Biochemist: The target is a rhodanese domain-containing protein from Lactobacillus, with this sequence: MHKISTKTLKKILLDNPNIHLIDVRTPIEFAFGHVPESINFPVEEINQFNFPKDDKYYFICHAGSRAKHACNQLQKRGYTNITHVTDGFSSWNGEVESGF

The starting binder is a nanobody, numbered sequentially along its chain: QVQLQESGGGLVQAGGSLRLSCKASGITFSDYDFTWYRQAPGKERELVALIYTDGGTTTVDSVKGRFTISRDNVQNTVYLEMNNLKPEDTAVYYCNAVNVWSRENYWGQGTQVTVSS

What does the site look like?

Structural biologist: The target offers I28, E29, A31, F32, S65, R66 and H69 on helices, and R25, T26, V43, E44, H62 and F100 on loops. The nanobody meets it mainly through CDR2 and CDR3. All structures and binding outcomes here are predictions, with no measured affinities behind them.

Biochemist: What happens with L50→I in CDR2 and R103→G in CDR3?

Structural biologist: The pair is computed to be strongly unfavorable, and no reliable complex emerges. In the starting design, L50 lies against target E29 and F32, while R103 touches T26, P27 and P42 and forms salt bridges with E44 and E45. Either substitution could be responsible.

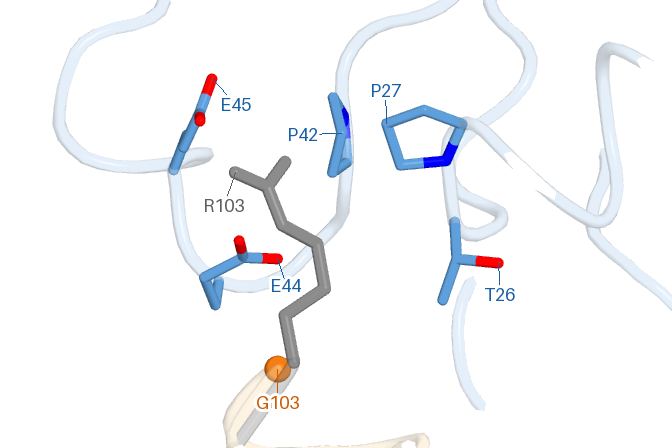
R103→G overlaid on the earlier design's pose, with the old side chain gray, the new residue orange and target T26, P27, P42, E44 and E45 blue. Throughout, dashed lines are the polar contacts of just the one model drawn; the discussion ignores those that don't recur across predictions.

Biochemist: And S102→N, in CDR3?

Structural biologist: That is computed to be neutral, so the starting design stays. Serine and asparagine both just graze target E44, leaving a different polar group little to work with.

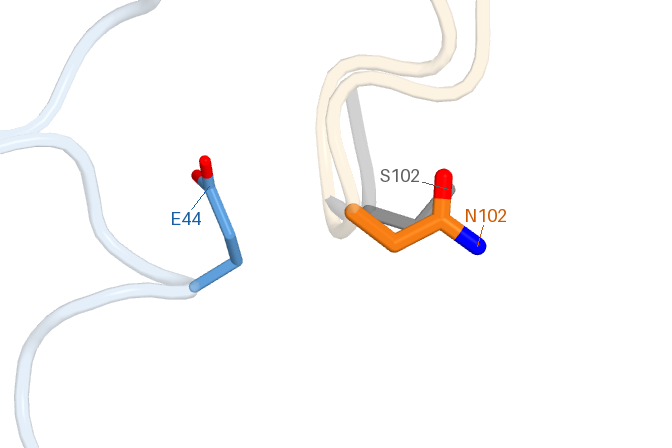
S102→N beside target E44.

Biochemist: How about T59→F in CDR2 with R103→I?

Structural biologist: This candidate is computed to be favorable and becomes the best design so far. Position 59 only brushes target F32, before and after. I103 keeps contact with T26 and E44 but gives up arginine's salt bridges and proline contacts. Those charge pairs appear dispensable, though I can't divide the credit between the substitutions.

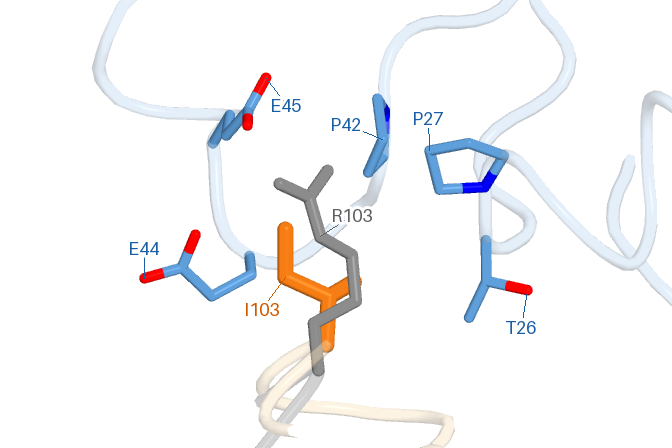
R103→I with target T26, P27, P42, E44 and E45.

Biochemist: What about Y52→F and T53→A, neighbors in CDR2?

Structural biologist: Together they are computed to be highly unfavorable, leaving the binder's placement uncertain. Y52 rests against target E29 and H62, whereas T53 makes no lasting target contact. The tyrosine's lost hydroxyl is a suspect, but T53 could help shape the loop.

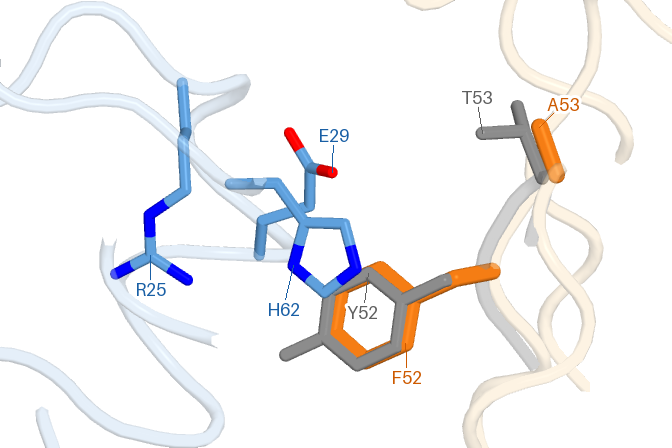
Y52→F and T53→A with target R25, E29 and H62.

Biochemist: Suppose Y52→F comes with F59→L instead.

Structural biologist: Again the result is computed to be strongly unfavorable, without a dependable pose. F59 only skims target F32, so the shared change at 52 is the likelier cause, although it isn't isolated here.

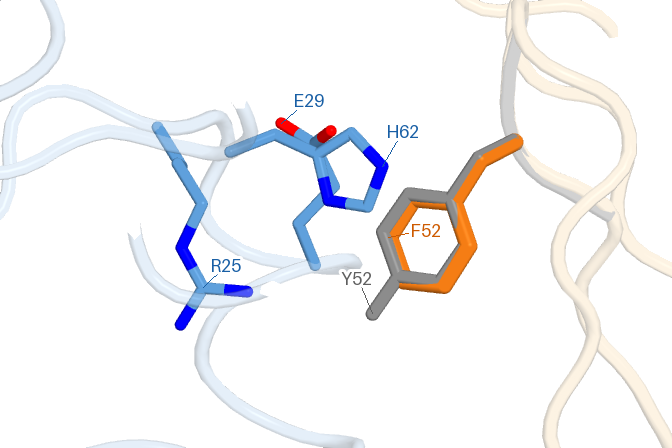
Y52→F near target R25, E29 and H62.

Biochemist: What do D54→Q in CDR2 and S102→T do?

Structural biologist: They are computed to be very unfavorable, and the complex can't be modelled with confidence. D54 hydrogen-bonds to target H62, and the longer, uncharged glutamine may not reproduce that geometry. S102 hardly reaches E44, but threonine's branching could also disturb CDR3.

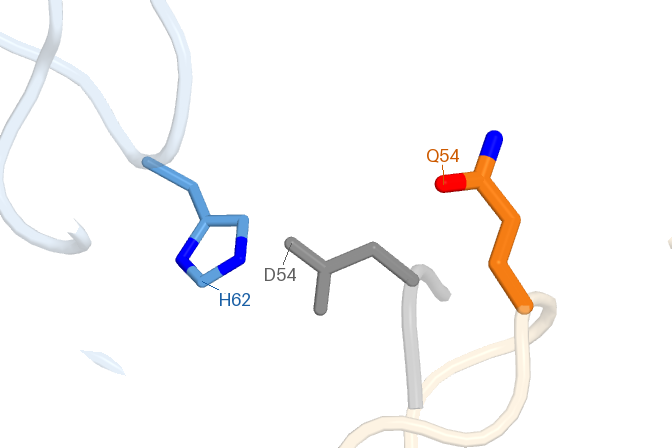
D54→Q next to target H62.

Biochemist: And T58→S in CDR2 with V100→I in CDR3?

Structural biologist: That combination is computed to be favorable, so both join F59 and I103 in the best design so far. S58 still touches target F32. Binder I100, like valine, lies against R66 and hydrogen-bonds to it through the backbone. Unchanged partners don't explain the gain. Isoleucine may cover the hydrocarbon part of R66 better, but serine could contribute too.

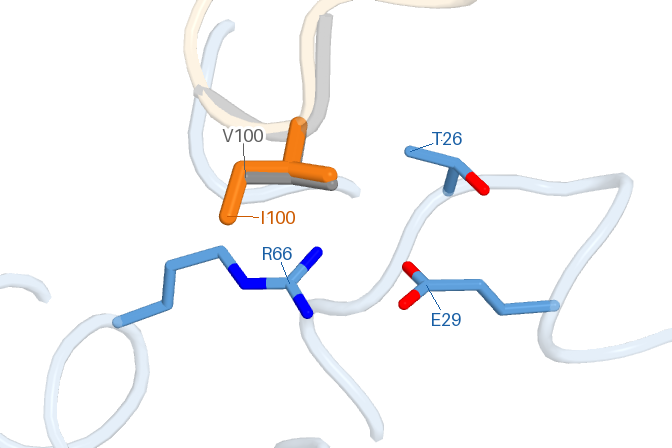
V100→I among target T26, E29 and R66.

Biochemist: What if S58→T is paired with I100→T?

Structural biologist: The candidate is computed to be sharply unfavorable, with no trustworthy docking. Threonine at 58 sat against target F32 in earlier designs, which points toward position 100. A hydroxyl there may be a poor replacement for nonpolar contact with R66.

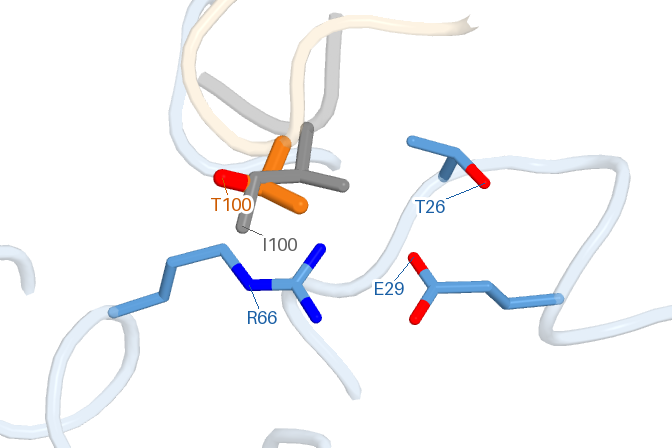
I100→T among target T26, E29 and R66.

Biochemist: How does Y52→F fare alone?

Structural biologist: It is computed to be unfavorable, though less severely than in the pairs. F52 still meets target E29 and H62, so the ring's partners don't account for the drop. Only the hydroxyl is gone, suggesting that it matters in these polar surroundings.

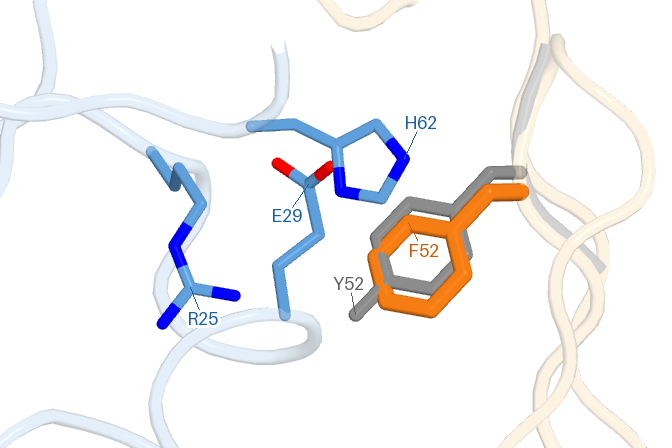
Y52→F with target R25, E29 and H62.

Biochemist: What about L50→I with S102→L?

Structural biologist: These are computed to be strongly unfavorable, and no convincing pose remains. L50 contacts target E29 and F32. Isoleucine has the same size but branches nearer the backbone, which may spoil that fit. A greasy leucine near the target's acidic E44 could also cost something.

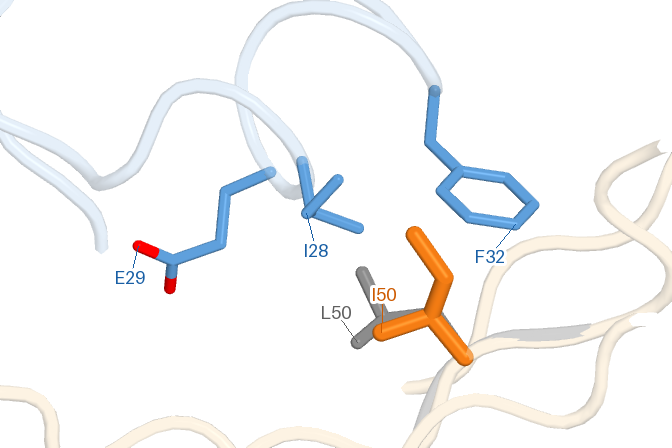
L50→I overlaid on the earlier design's pose, with target I28, E29 and F32.

Biochemist: And I103→S with N105→D, both in CDR3?

Structural biologist: The outcome is computed to be very unfavorable, with the binding mode unresolved. I103 touches target T26 and E44, while N105 has no persistent target contact. Serine removes nonpolar surface, and aspartate adds negative charge to a loop facing E44 and E45. I can't separate those effects.

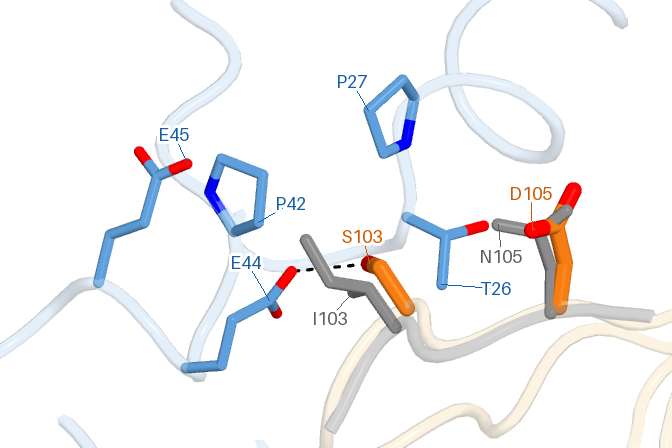
I103→S and N105→D with target T26, P27, P42, E44 and E45.

Biochemist: What comes of F59→H and W101→Y?

Structural biologist: This pair is computed to be highly unfavorable and yields no reliable structure. In CDR3, W101 spreads across target V43, S65, R66 and H69, and tyrosine's smaller ring may not cover that patch. F59 has only glancing contact with F32, so I suspect the tryptophan's loss, without proof.

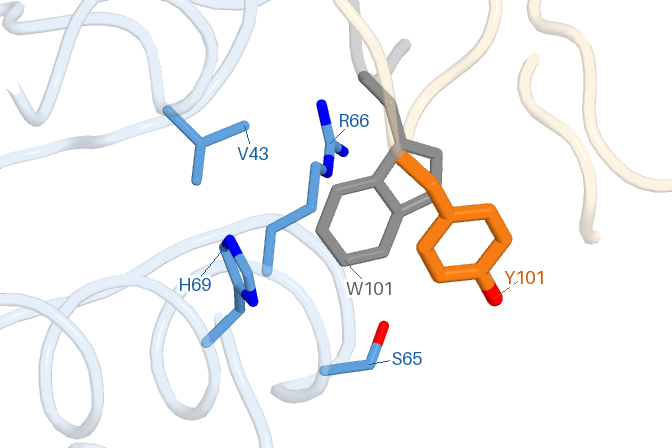
W101→Y with target V43, S65, R66 and H69.

Biochemist: What does D33→E do in CDR1?

Structural biologist: It is computed to be roughly neutral, so D33 stays. Aspartate lies against target E29, close to a like charge. The longer glutamate reaches T26 and hydrogen-bonds to it, but remains beside E29. An added hydrogen bond need not bring a net gain, perhaps here because the repulsion persists.

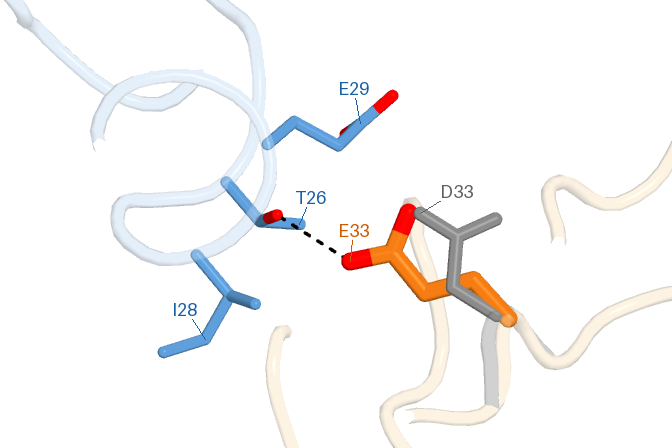
D33→E near target T26, I28 and E29.

Biochemist: How about L50→V with S58→R?

Structural biologist: That candidate is computed to be strongly unfavorable, with no settled placement. Both original residues touch target F32, and L50 also meets E29. Valine may leave a gap, while arginine may crowd the aromatic ring.

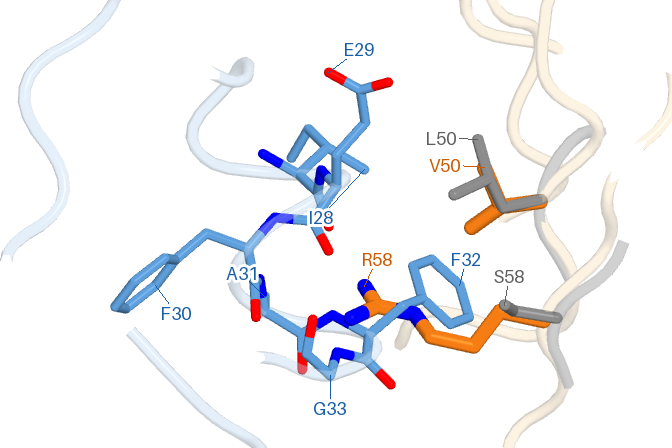
L50→V and S58→R overlaid on the earlier design's pose, with target I28, E29, F30, A31, F32 and G33.

Biochemist: And I100→A by itself?

Structural biologist: On its own it is computed to be severely unfavorable, and the pose becomes unreliable. Alanine could still make the backbone hydrogen bond to target R66, so the side chain appears essential. Across valine, isoleucine, threonine and alanine, the pattern suggests a need for branched, nonpolar bulk.

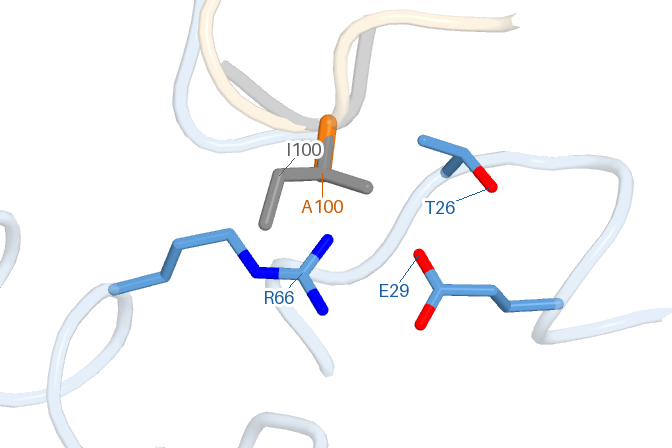
I100→A among target T26, E29 and R66.

Biochemist: What about I103→G?

Structural biologist: It is computed to be favorable, and G103 enters the best design so far. Isoleucine touched target T26 and E44, whereas glycine just grazes E44. Elsewhere, binder W101 loses contact with V43, and framework L47 gains contact with target F100. Glycine may let the loop relax and the nanobody settle differently. This also casts suspicion on L50→I in the first candidate.

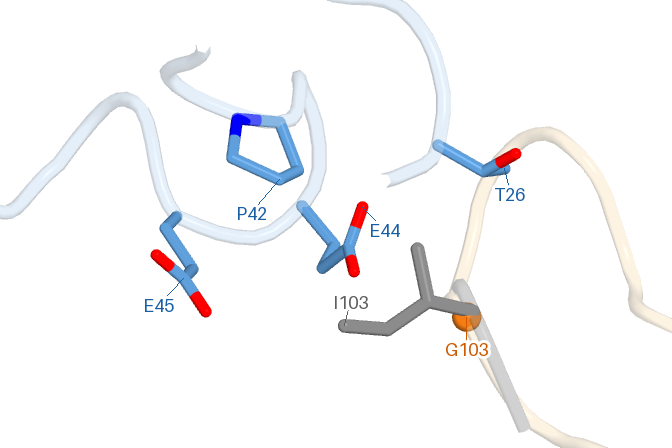
I103→G with target T26, P42, E44 and E45.

Biochemist: And L50→I with S102→N?

Structural biologist: The combination is computed to be strongly unfavorable, again lacking a credible pose. S102→N, at the fringe near target E44, was neutral alone in the starting design. That implicates the loss of leucine's fit against E29 and F32, although position 50 never changes alone.

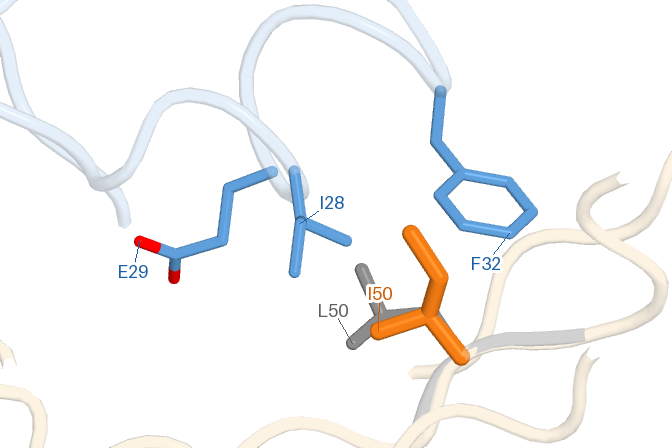
L50→I overlaid on the earlier design's pose, with target I28, E29 and F32.

Biochemist: Which design is best overall?

Structural biologist: The one carrying T58→S, T59→F, V100→I and R103→G. It is computed to be far more favorable than the start, with a confidently predicted interface. Its sequence is: QVQLQESGGGLVQAGGSLRLSCKASGITFSDYDFTWYRQAPGKERELVALIYTDGGTSFVDSVKGRFTISRDNVQNTVYLEMNNLKPEDTAVYYCNAVNIWSGENYWGQGTQVTVSS

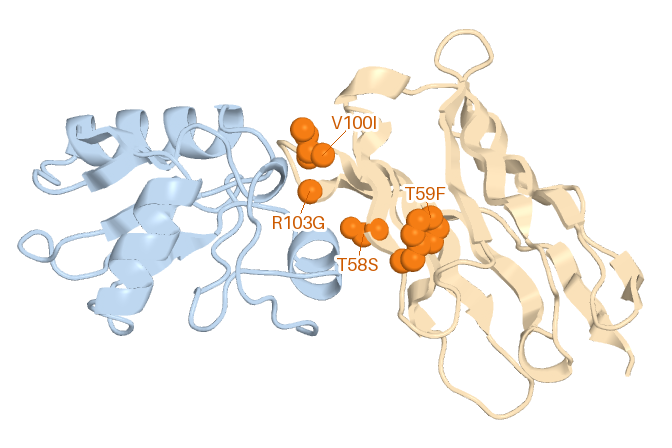
The final complex, with the target pale blue, the binder pale orange and side chains that differ from the start as orange spheres.

Biochemist: So what does this target want from a binder?

Structural biologist: The predictions favor a close fit around target F32, supplied by binder T35, L47, L50 and S58, with leucine at 50 and a small residue at 58. They favor tyrosine at 52, whose ring meets E29 and H62. In the final model it also hydrogen-bonds to target R25, which may explain why phenylalanine falls short. Aspartate at 54 supplies a hydrogen bond to H62.

In CDR3, they favor branched, nonpolar I100 against target R66, broad W101 across S65, R66 and H69, and glycine at 103, with no need for salt bridges to E44 or E45. The clearest things to avoid are shrinking position 100 to alanine and removing the hydroxyl at 52. Replacing L50, D54 or W101, or putting a polar residue at 100, also looks risky, though that evidence comes only from paired substitutions.